The target was a DUF2158 domain-containing protein from Bradyrhizobium. Its binding site took in a glycine-rich loop, neighbouring strands, a short helix and part of a very acidic tail.

The target sequence: MELKAGDIVMLKSGGQPLTVADVKGDDVICLWMGAEGDLFRETLPLAVLEHLEELDDEDEDEDDEDEE

The starting binder, an antibody Fv: VH: EVQLLESGGGLVQPGGSLRLSCAASGFTFSTRLMSWVRQAPGKGLEWVSSIDFDGDIIYYADSVKGRFTISRDNSKNTLYLQMNSLRAEDTAVYYCARNIYDGSTYEFGIDVWGQGTTVTVSS VL: QAVLTQPASLSASPGASASLTCTLRSGLNVRYFVIKWYQQKPGSPPQYLLRYFSDSRKQQGSGVPSRFSGSKDASANAGILLISGLQSEDEADYYCMIVDPHRYVFGGGTKLTVL

Folding the sequences together gives this model.
Amino acid sequence: MELKAGDIVMLKSGGQPLTVADVKGDDVICLWMGAEGDLFRETLPLAVLEHLEELDDEDEDEDDEDEE
Amino acid sequence: EVQLLESGGGLVQPGGSLRLSCAASGFTFSTRLMSWVRQAPGKGLEWVSSIDFDGDIIYYADSVKGRFTISRDNSKNTLYLQMNSLRAEDTAVYYCARNIYDGSTYEFGIDVWGQGTTVTVSS
Amino acid sequence: QAVLTQPASLSASPGASASLTCTLRSGLNVRYFVIKWYQQKPGSPPQYLLRYFSDSRKQQGSGVPSRFSGSKDASANAGILLISGLQSEDEADYYCMIVDPHRYVFGGGTKLTVL
């Protein structure tokens, strides 16, 4: 999998989408917004990331009905 | 057979140090993320630290940052936890843990746990 | 508020089903998380049971009986571990876990008693 700055990724373990800020070999610097609007930054291994292709639309639409 | 065998636990006074080891066998150690998780007596599970395959990326729980150092030696199939400036609240069973992989999906999480080694920090 | 909340205890009869909940705090949405479940018997390390994101994205741990299954209750913001056909050996502590983003966060655990 090739990643570049600006790509949107997800952890294979889930959570909110992350934005790639930089890629240094297998080290991927990711950004995300906290619940209170803070910007967070963390380095994550490439092996635990996947491109945000649409999560399986059937799964997402069928299983995760909109609830707050 | 996949095994994780921890050692190095014991009784230590506050402010002391211990080094835990985890011997891995039955899988390719160098391709796995490894973690330490602890459990205080009668309490739940608490993540301590994680390290990636080559040690380039390391994470610590806030409660141990600056006092504990995770490391690995892939030539010896061994994970380590150096614990300095130990406190009474560090008293726990410490588990070596291996990330999830099911033959196609590689992710954070734990699929194999060691037997644990007991650390007691007491005057 | 704890990140993950589990009831401290639950009792059920042999042959019945038990539904163990793992509720995420407000500010997190269960739809985005892979929920991992672990079983721990007294004096033993935890053992991996399964993980669940959706019906098409889930995995049973090696050797874990099919009577253990995962699901989500979106209205409760919770992961669910269902144990059907309860047996006496299912009496144990059960922990849920999420990863966010690199931090492993465990629930407080539920003690399941089979009476």

Every structure and binding effect described here came from computational prediction, and none was measured. Residues are numbered sequentially along each chain, not by an antibody scheme. Binder residues are marked heavy or light, and the rest belong to the target. Each step mutated the parent sequence, meaning the best design up to that point.

## Step 1: light R57Q/H102R

Light R57, in CDR-L2, formed a salt bridge with target E50 and a hydrogen bond to the K12 backbone. Light H102, in CDR-L3, rested against target E42. With this pair, predicted binding suffered badly, and no reliable pose emerged. Losing the salt bridge may have mattered, though either mutation could have been responsible.

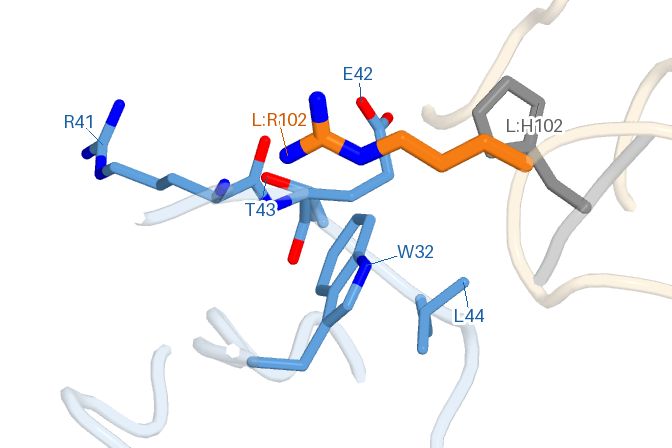
Light H102R overlaid on the parent pose near target W32, E42 and L44, with the old side chain gray, the new one orange and the target blue. These views use one predicted model apiece and draw its polar contacts as dashes; the text counts only contacts that most of the models share.

## Step 2: heavy I57T and light H102N

Heavy I57, in CDR-H2, lay against target D27, T43, L44 and P45, while light H102 touched E42. The computed effect on binding was strongly negative. The binder could not be placed with confidence, but the smaller, more polar threonine plausibly covered that patch less well.

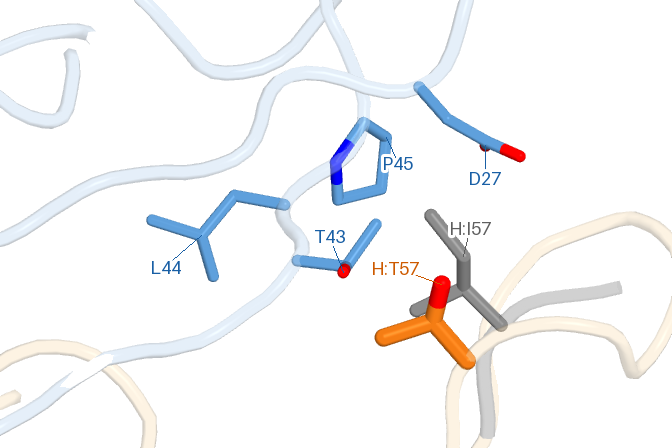
Heavy I57T beside target D27, T43, L44 and P45.

## Step 3: light S56G/H102Y

Light S56, in CDR-L2, had no lasting target contact, and light H102 again started against E42. Predicted binding with these mutations worsened sharply, leaving the pose uncertain. Three different replacements of the histidine had now fared poorly, suggesting that it suited its spot, although none was tested alone.

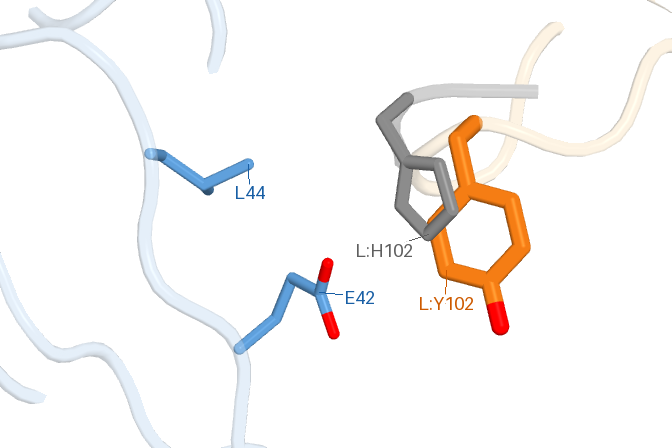
Light H102Y with target E42 and L44.

## Step 4: heavy D56S/T105V

Heavy D56, in CDR-H2, held its negative charge close to target D27. Heavy T105, in CDR-H3, made no consistent contact. This variant was predicted to bind more tightly, and it became the parent sequence.

The serine hydrogen-bonded to D27, and the valine settled against K12. Trading repulsion for a hydrogen bond probably helped, and valine may have suited the lysine's hydrocarbon stem, but the two contributions could not be separated.

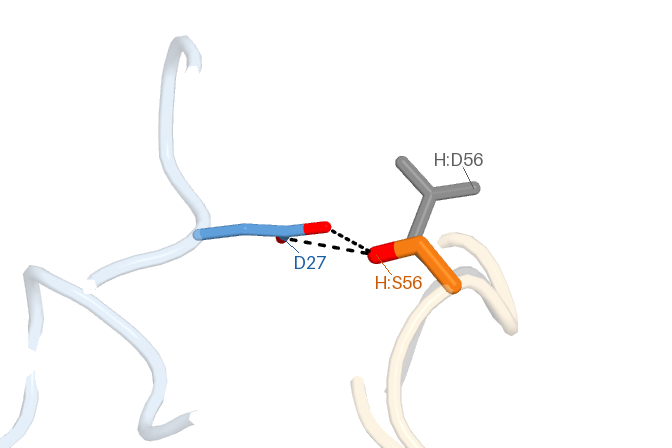
Heavy D56S next to target D27.

## Step 5: heavy S56D and light F33V

Heavy S56 supplied the new hydrogen bond to target D27, and light F33, in CDR-L1, lay against G15. Modelled target engagement was greatly reduced relative to the parent sequence, with no dependable pose. Aspartate presumably brought back the repulsion, while valine may have been too short to cover the glycine.

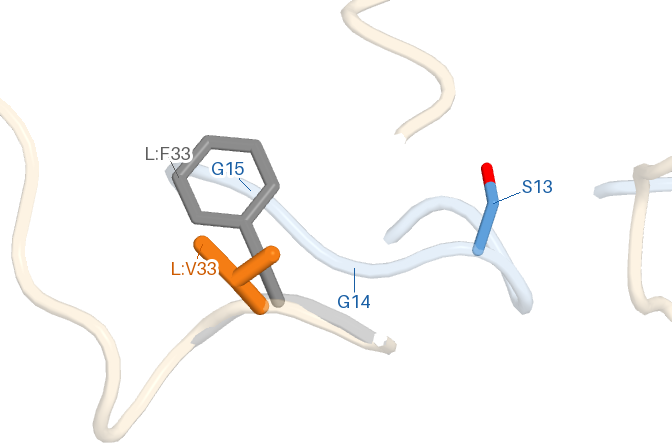
Light F33V overlaid on the parent pose by target S13, G14 and G15.

## Step 6: light F33L/R57G

Light F33 covered target G15, and light R57 paired with E50. Carrying these mutations, the modelled complex appeared far less stable than the parent's, and its geometry was unresolved. Glycine cannot keep a salt bridge, and leucine lacks a flat ring to lay over exposed backbone, so either loss could explain the result.

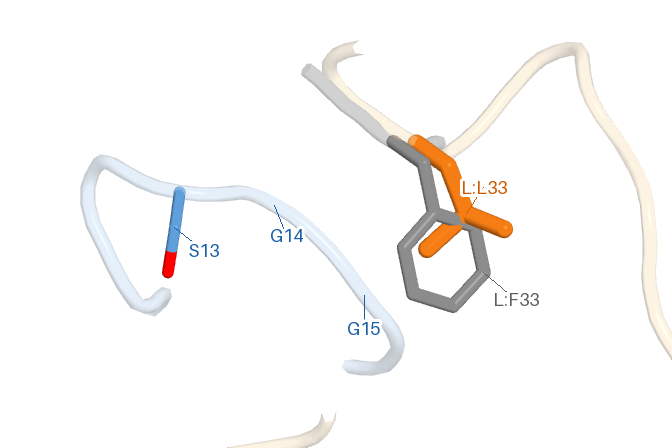
Light F33L on the parent pose, with target S13, G14 and G15.

## Step 7: heavy F108S and light S54G

Heavy F108, in CDR-H3, nestled among target L11, L44 and V48. Light S54, in CDR-L2, had no regular partner. Here predicted binding suffered heavily. There was no trustworthy pose to inspect, but the likeliest cost was leaving a hydrophobic patch with only a small, polar serine to fill it.

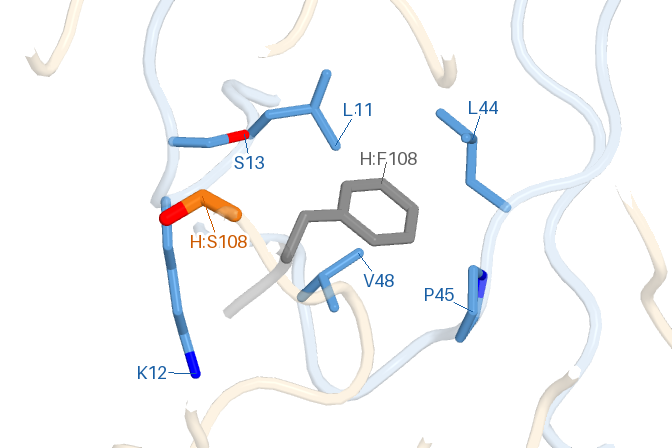
Heavy F108S on the parent pose, among target L11, L44, P45 and V48.

## Step 8: heavy Y106F and light S54E

Heavy Y106, in CDR-H3, leaned on A47 and V48 in the target's short helix, while light S54 made no sustained contact. The predicted effect on binding was markedly negative, and no clear pose formed. The parent's contacts did not explain so large a drop, which could have come from the missing hydroxyl or from adding negative charge against an acidic target.

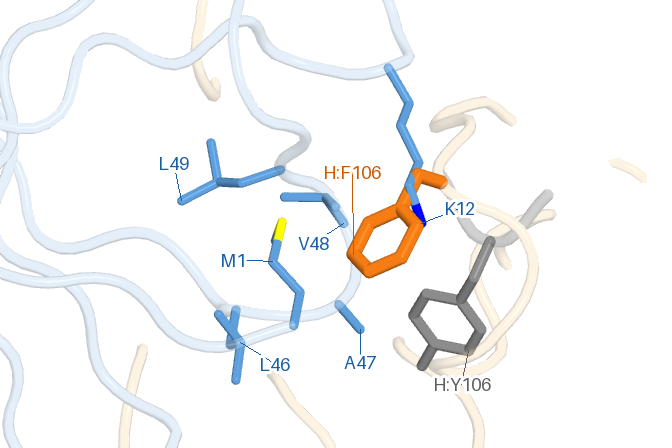
Heavy Y106F overlaid on the parent pose near target K12, A47 and V48.

## Step 9: heavy I100S/Y106K

Within CDR-H3, heavy I100 had no stable target contact and heavy Y106 met A47 and V48. Computed binding with this pair worsened greatly, without a convincing pose. Lysine was probably a poor substitute for a ring on that nonpolar surface, and losing the isoleucine might have altered the loop's shape.

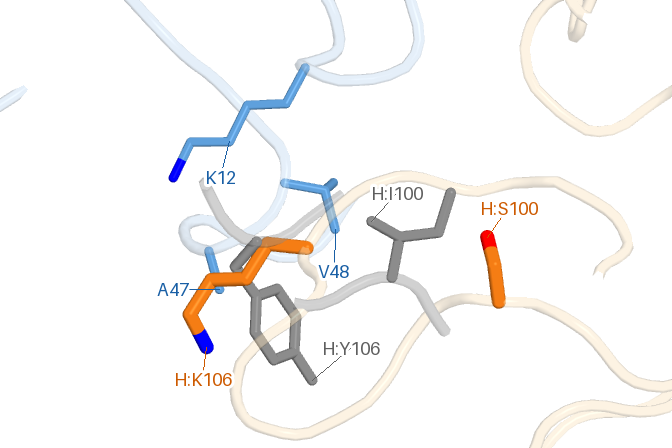
Heavy I100S/Y106K with target K12, A47 and V48.

## Step 10: heavy L33M and light F53E

Heavy L33, in CDR-H1, only grazed target P45, and light F53, in CDR-L2, had no persistent contact in this parent. The prediction was for much looser binding, with the placement uncertain. Such sparse contacts offered little explanation, though an added glutamate could have been repelled by the acidic tail.

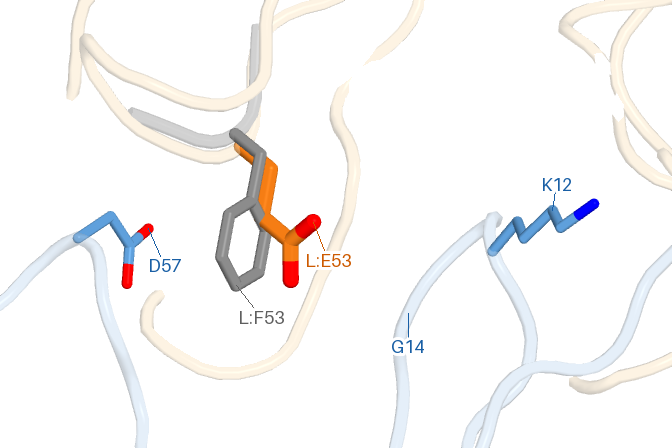
Light F53E on the parent pose, near target K12, G14 and D57.

## Step 11: light F33S/V34H

These CDR-L1 neighbours held the target's glycine-rich loop. Light F33 touched G15, while light V34 sat against S13 and shared a backbone hydrogen bond with it. Predicted engagement fell far below that of the parent sequence, and no pose was well defined. Serine likely gave up the ring's packing, and the bulkier histidine may have kept the backbones apart.

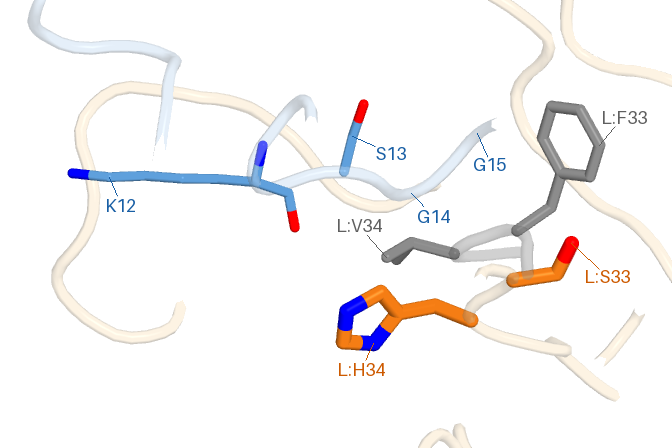
Light F33S/V34H along target K12, S13, G14 and G15.

## Step 12: heavy I57L/F108H

Heavy I57 spanned target D27, T43, L44 and P45, and heavy F108 met L11, L44 and V48. With both replaced, the computed complex appeared much less stable and had no settled arrangement. Leucine branches differently from isoleucine and histidine is more polar than phenylalanine, so the surface around L44 may have been sensitive to shape, polarity or both.

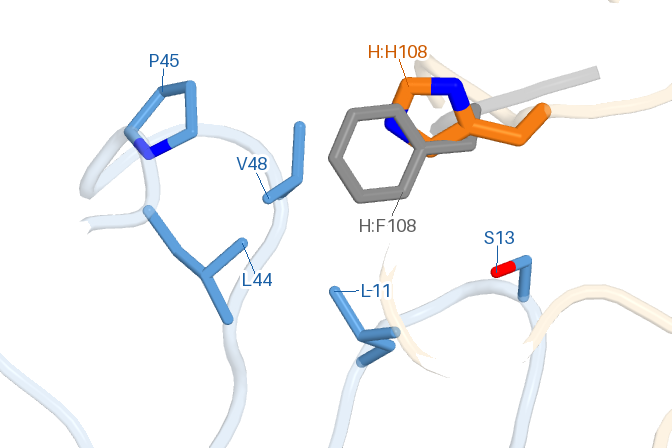
Heavy F108H among target L11, L44, P45 and V48.

## Step 13: heavy Y106L and light V34L

Heavy Y106 rested on target A47 and V48, and light V34 paired with the S13 backbone. Binding, as modelled, suffered severely.

The binder shifted, putting heavy L106 against K12, S13 and V48. Light L34 still touched S13 but lacked the hydrogen bond. Heavy F108 and light L28 picked up contacts on the glycine-rich loop, while CDR-H2 lost its hold on D27. The new packing apparently did not repay those losses.

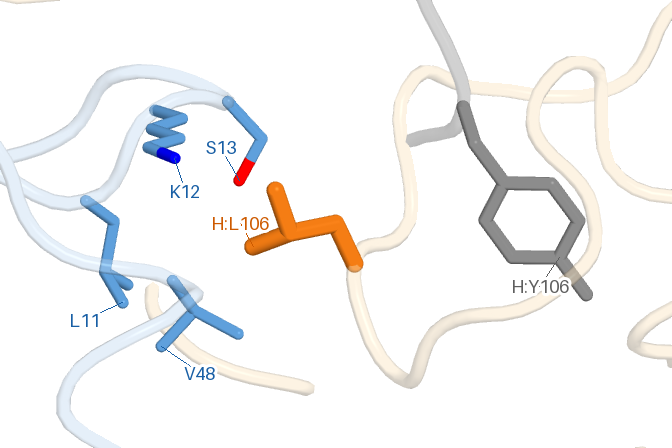
Heavy Y106L near target K12, S13 and V48, with the parent overlaid on the variant's pose.

## Step 14: light F53K/P101V

Light F53 had no firm contact, and light P101, in CDR-L3, touched target W32. The predicted effect on binding was positive, and both mutations were carried forward.

The valine reached L11 and L44 as well as W32, and heavy F108 gained a contact with P45. The lysine merely brushed M10. Fuller hydrophobic coverage was a plausible reason, although positive charge near an acidic target could also have contributed.

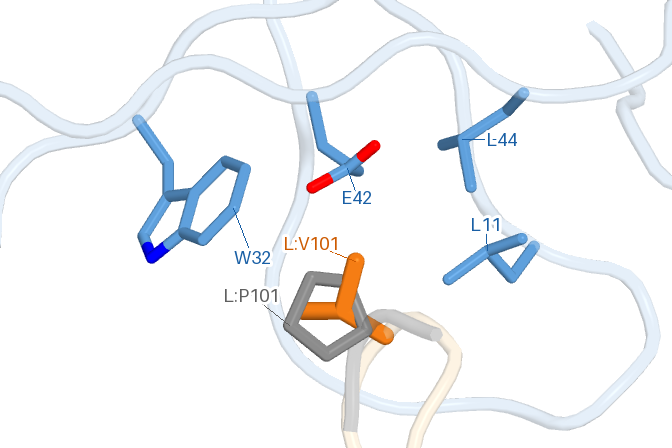
Light P101V with target L11, W32, E42 and L44.

## Step 15: heavy F53K and light R57K

In this parent, heavy F53 of CDR-H2 lay against target D26, and light R57 formed its salt bridge with E50. Predicted binding with the two lysines improved, making this the new parent sequence.

Heavy K53 formed a salt bridge with D26. Light K57 lay along E58 and D59 in the tail, bridging to E58. Giving D26 an opposite charge in place of a ring probably helped, but the light chain's change of partner may have mattered too.

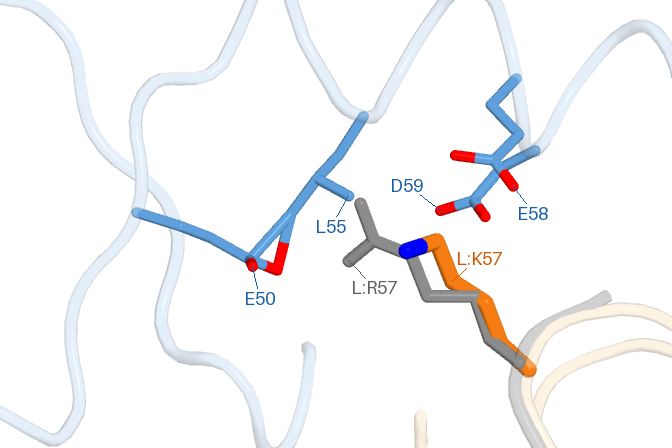
Light R57K with target E50, L55, E58 and D59.

## Step 16: heavy I57P and light K36V

Heavy I57 still covered target D27, T43, L44 and P45, while light K36, in CDR-L1, just skimmed S13. This variant was expected to bind far more loosely than the parent sequence. It adopted a different pose in which neither new residue kept a steady contact. Proline may have distorted CDR-H2, and removing a positive charge could have added to the cost.

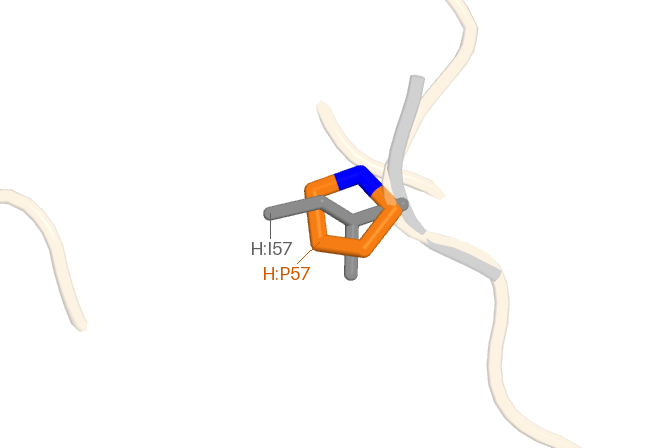
Heavy I57P, with the parent overlaid on the variant's pose.

## Step 17: light F33L/K53N

Light F33 sat on target G15, and light K53 now lightly touched D59. Computed engagement was sharply reduced relative to the parent sequence.

In a shifted pose, the leucine only grazed Q16 and the asparagine had no lasting partner. Heavy E107 also lost K12, light K57 lost D59 and light V101 lost L11. The ring, the charge or both had probably helped to position the binder.

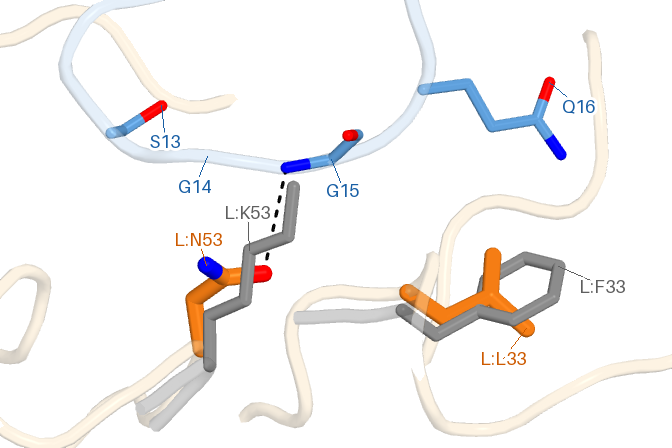
Light F33L/K53N near target G15 and Q16, with the parent overlaid on the variant's pose.

## Step 18: light R31G/K53Y

Light R31, in CDR-L1, made a salt bridge with target D63, and light K53 brushed D59. Carrying this pair, the predicted complex appeared far less stable than the parent's, with no reliable pose. Both mutations removed positive charge facing the acidic tail, which was the likeliest explanation.

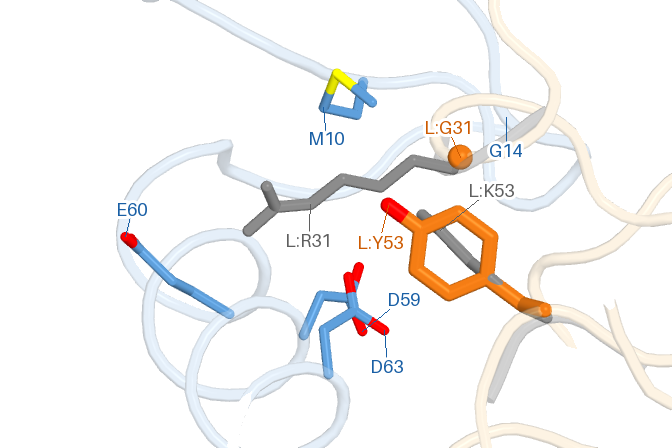
Light R31G/K53Y on the parent pose, near target D59, E60 and D63.

## What the target wanted

The best design came from step 15 and was predicted to bind far better than the start. It carried heavy F53K/D56S/T105V and light F53K/R57K/P101V.

Its sequence: VH: EVQLLESGGGLVQPGGSLRLSCAASGFTFSTRLMSWVRQAPGKGLEWVSSIDKDGSIIYYADSVKGRFTISRDNSKNTLYLQMNSLRAEDTAVYYCARNIYDGSVYEFGIDVWGQGTTVTVSS VL: QAVLTQPASLSASPGASASLTCTLRSGLNVRYFVIKWYQQKPGSPPQYLLRYKSDSKKQQGSGVPSRFSGSKDASANAGILLISGLQSEDEADYYCMIVDVHRYVFGGGTKLTVL

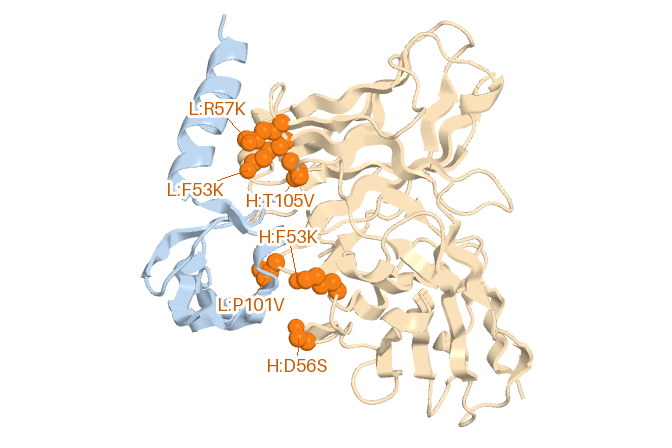
The whole final complex, with the target pale blue, the binder pale orange and side chains that differ from the start as orange spheres.

Because mutations always came in pairs, preferences at single positions remain inferences. At the centre, the predictions favored close-fitting hydrophobic side chains: heavy F108, heavy I57 and light V101 around target L44, and heavy Y106 on A47 and V48. Beside them, heavy Y59 and light H102 met E42.

Along the glycine-rich loop, they favored a ring at light F33 over G15 and a compact valine at light V34, with light Y32 and light V34 making backbone hydrogen bonds. Heavy V105 and heavy E107 lay against K12. At the acidic edges, they favored a neutral hydrogen bond donor at heavy S56 and positive charge at heavy K53, light R31, light K57 and probably light K53.

The changes to avoid, by these predictions, were adding acids near the target's own, stripping positive charge from the side facing the tail, and reshaping the central aromatic residues or heavy I57, even with seemingly conservative replacements.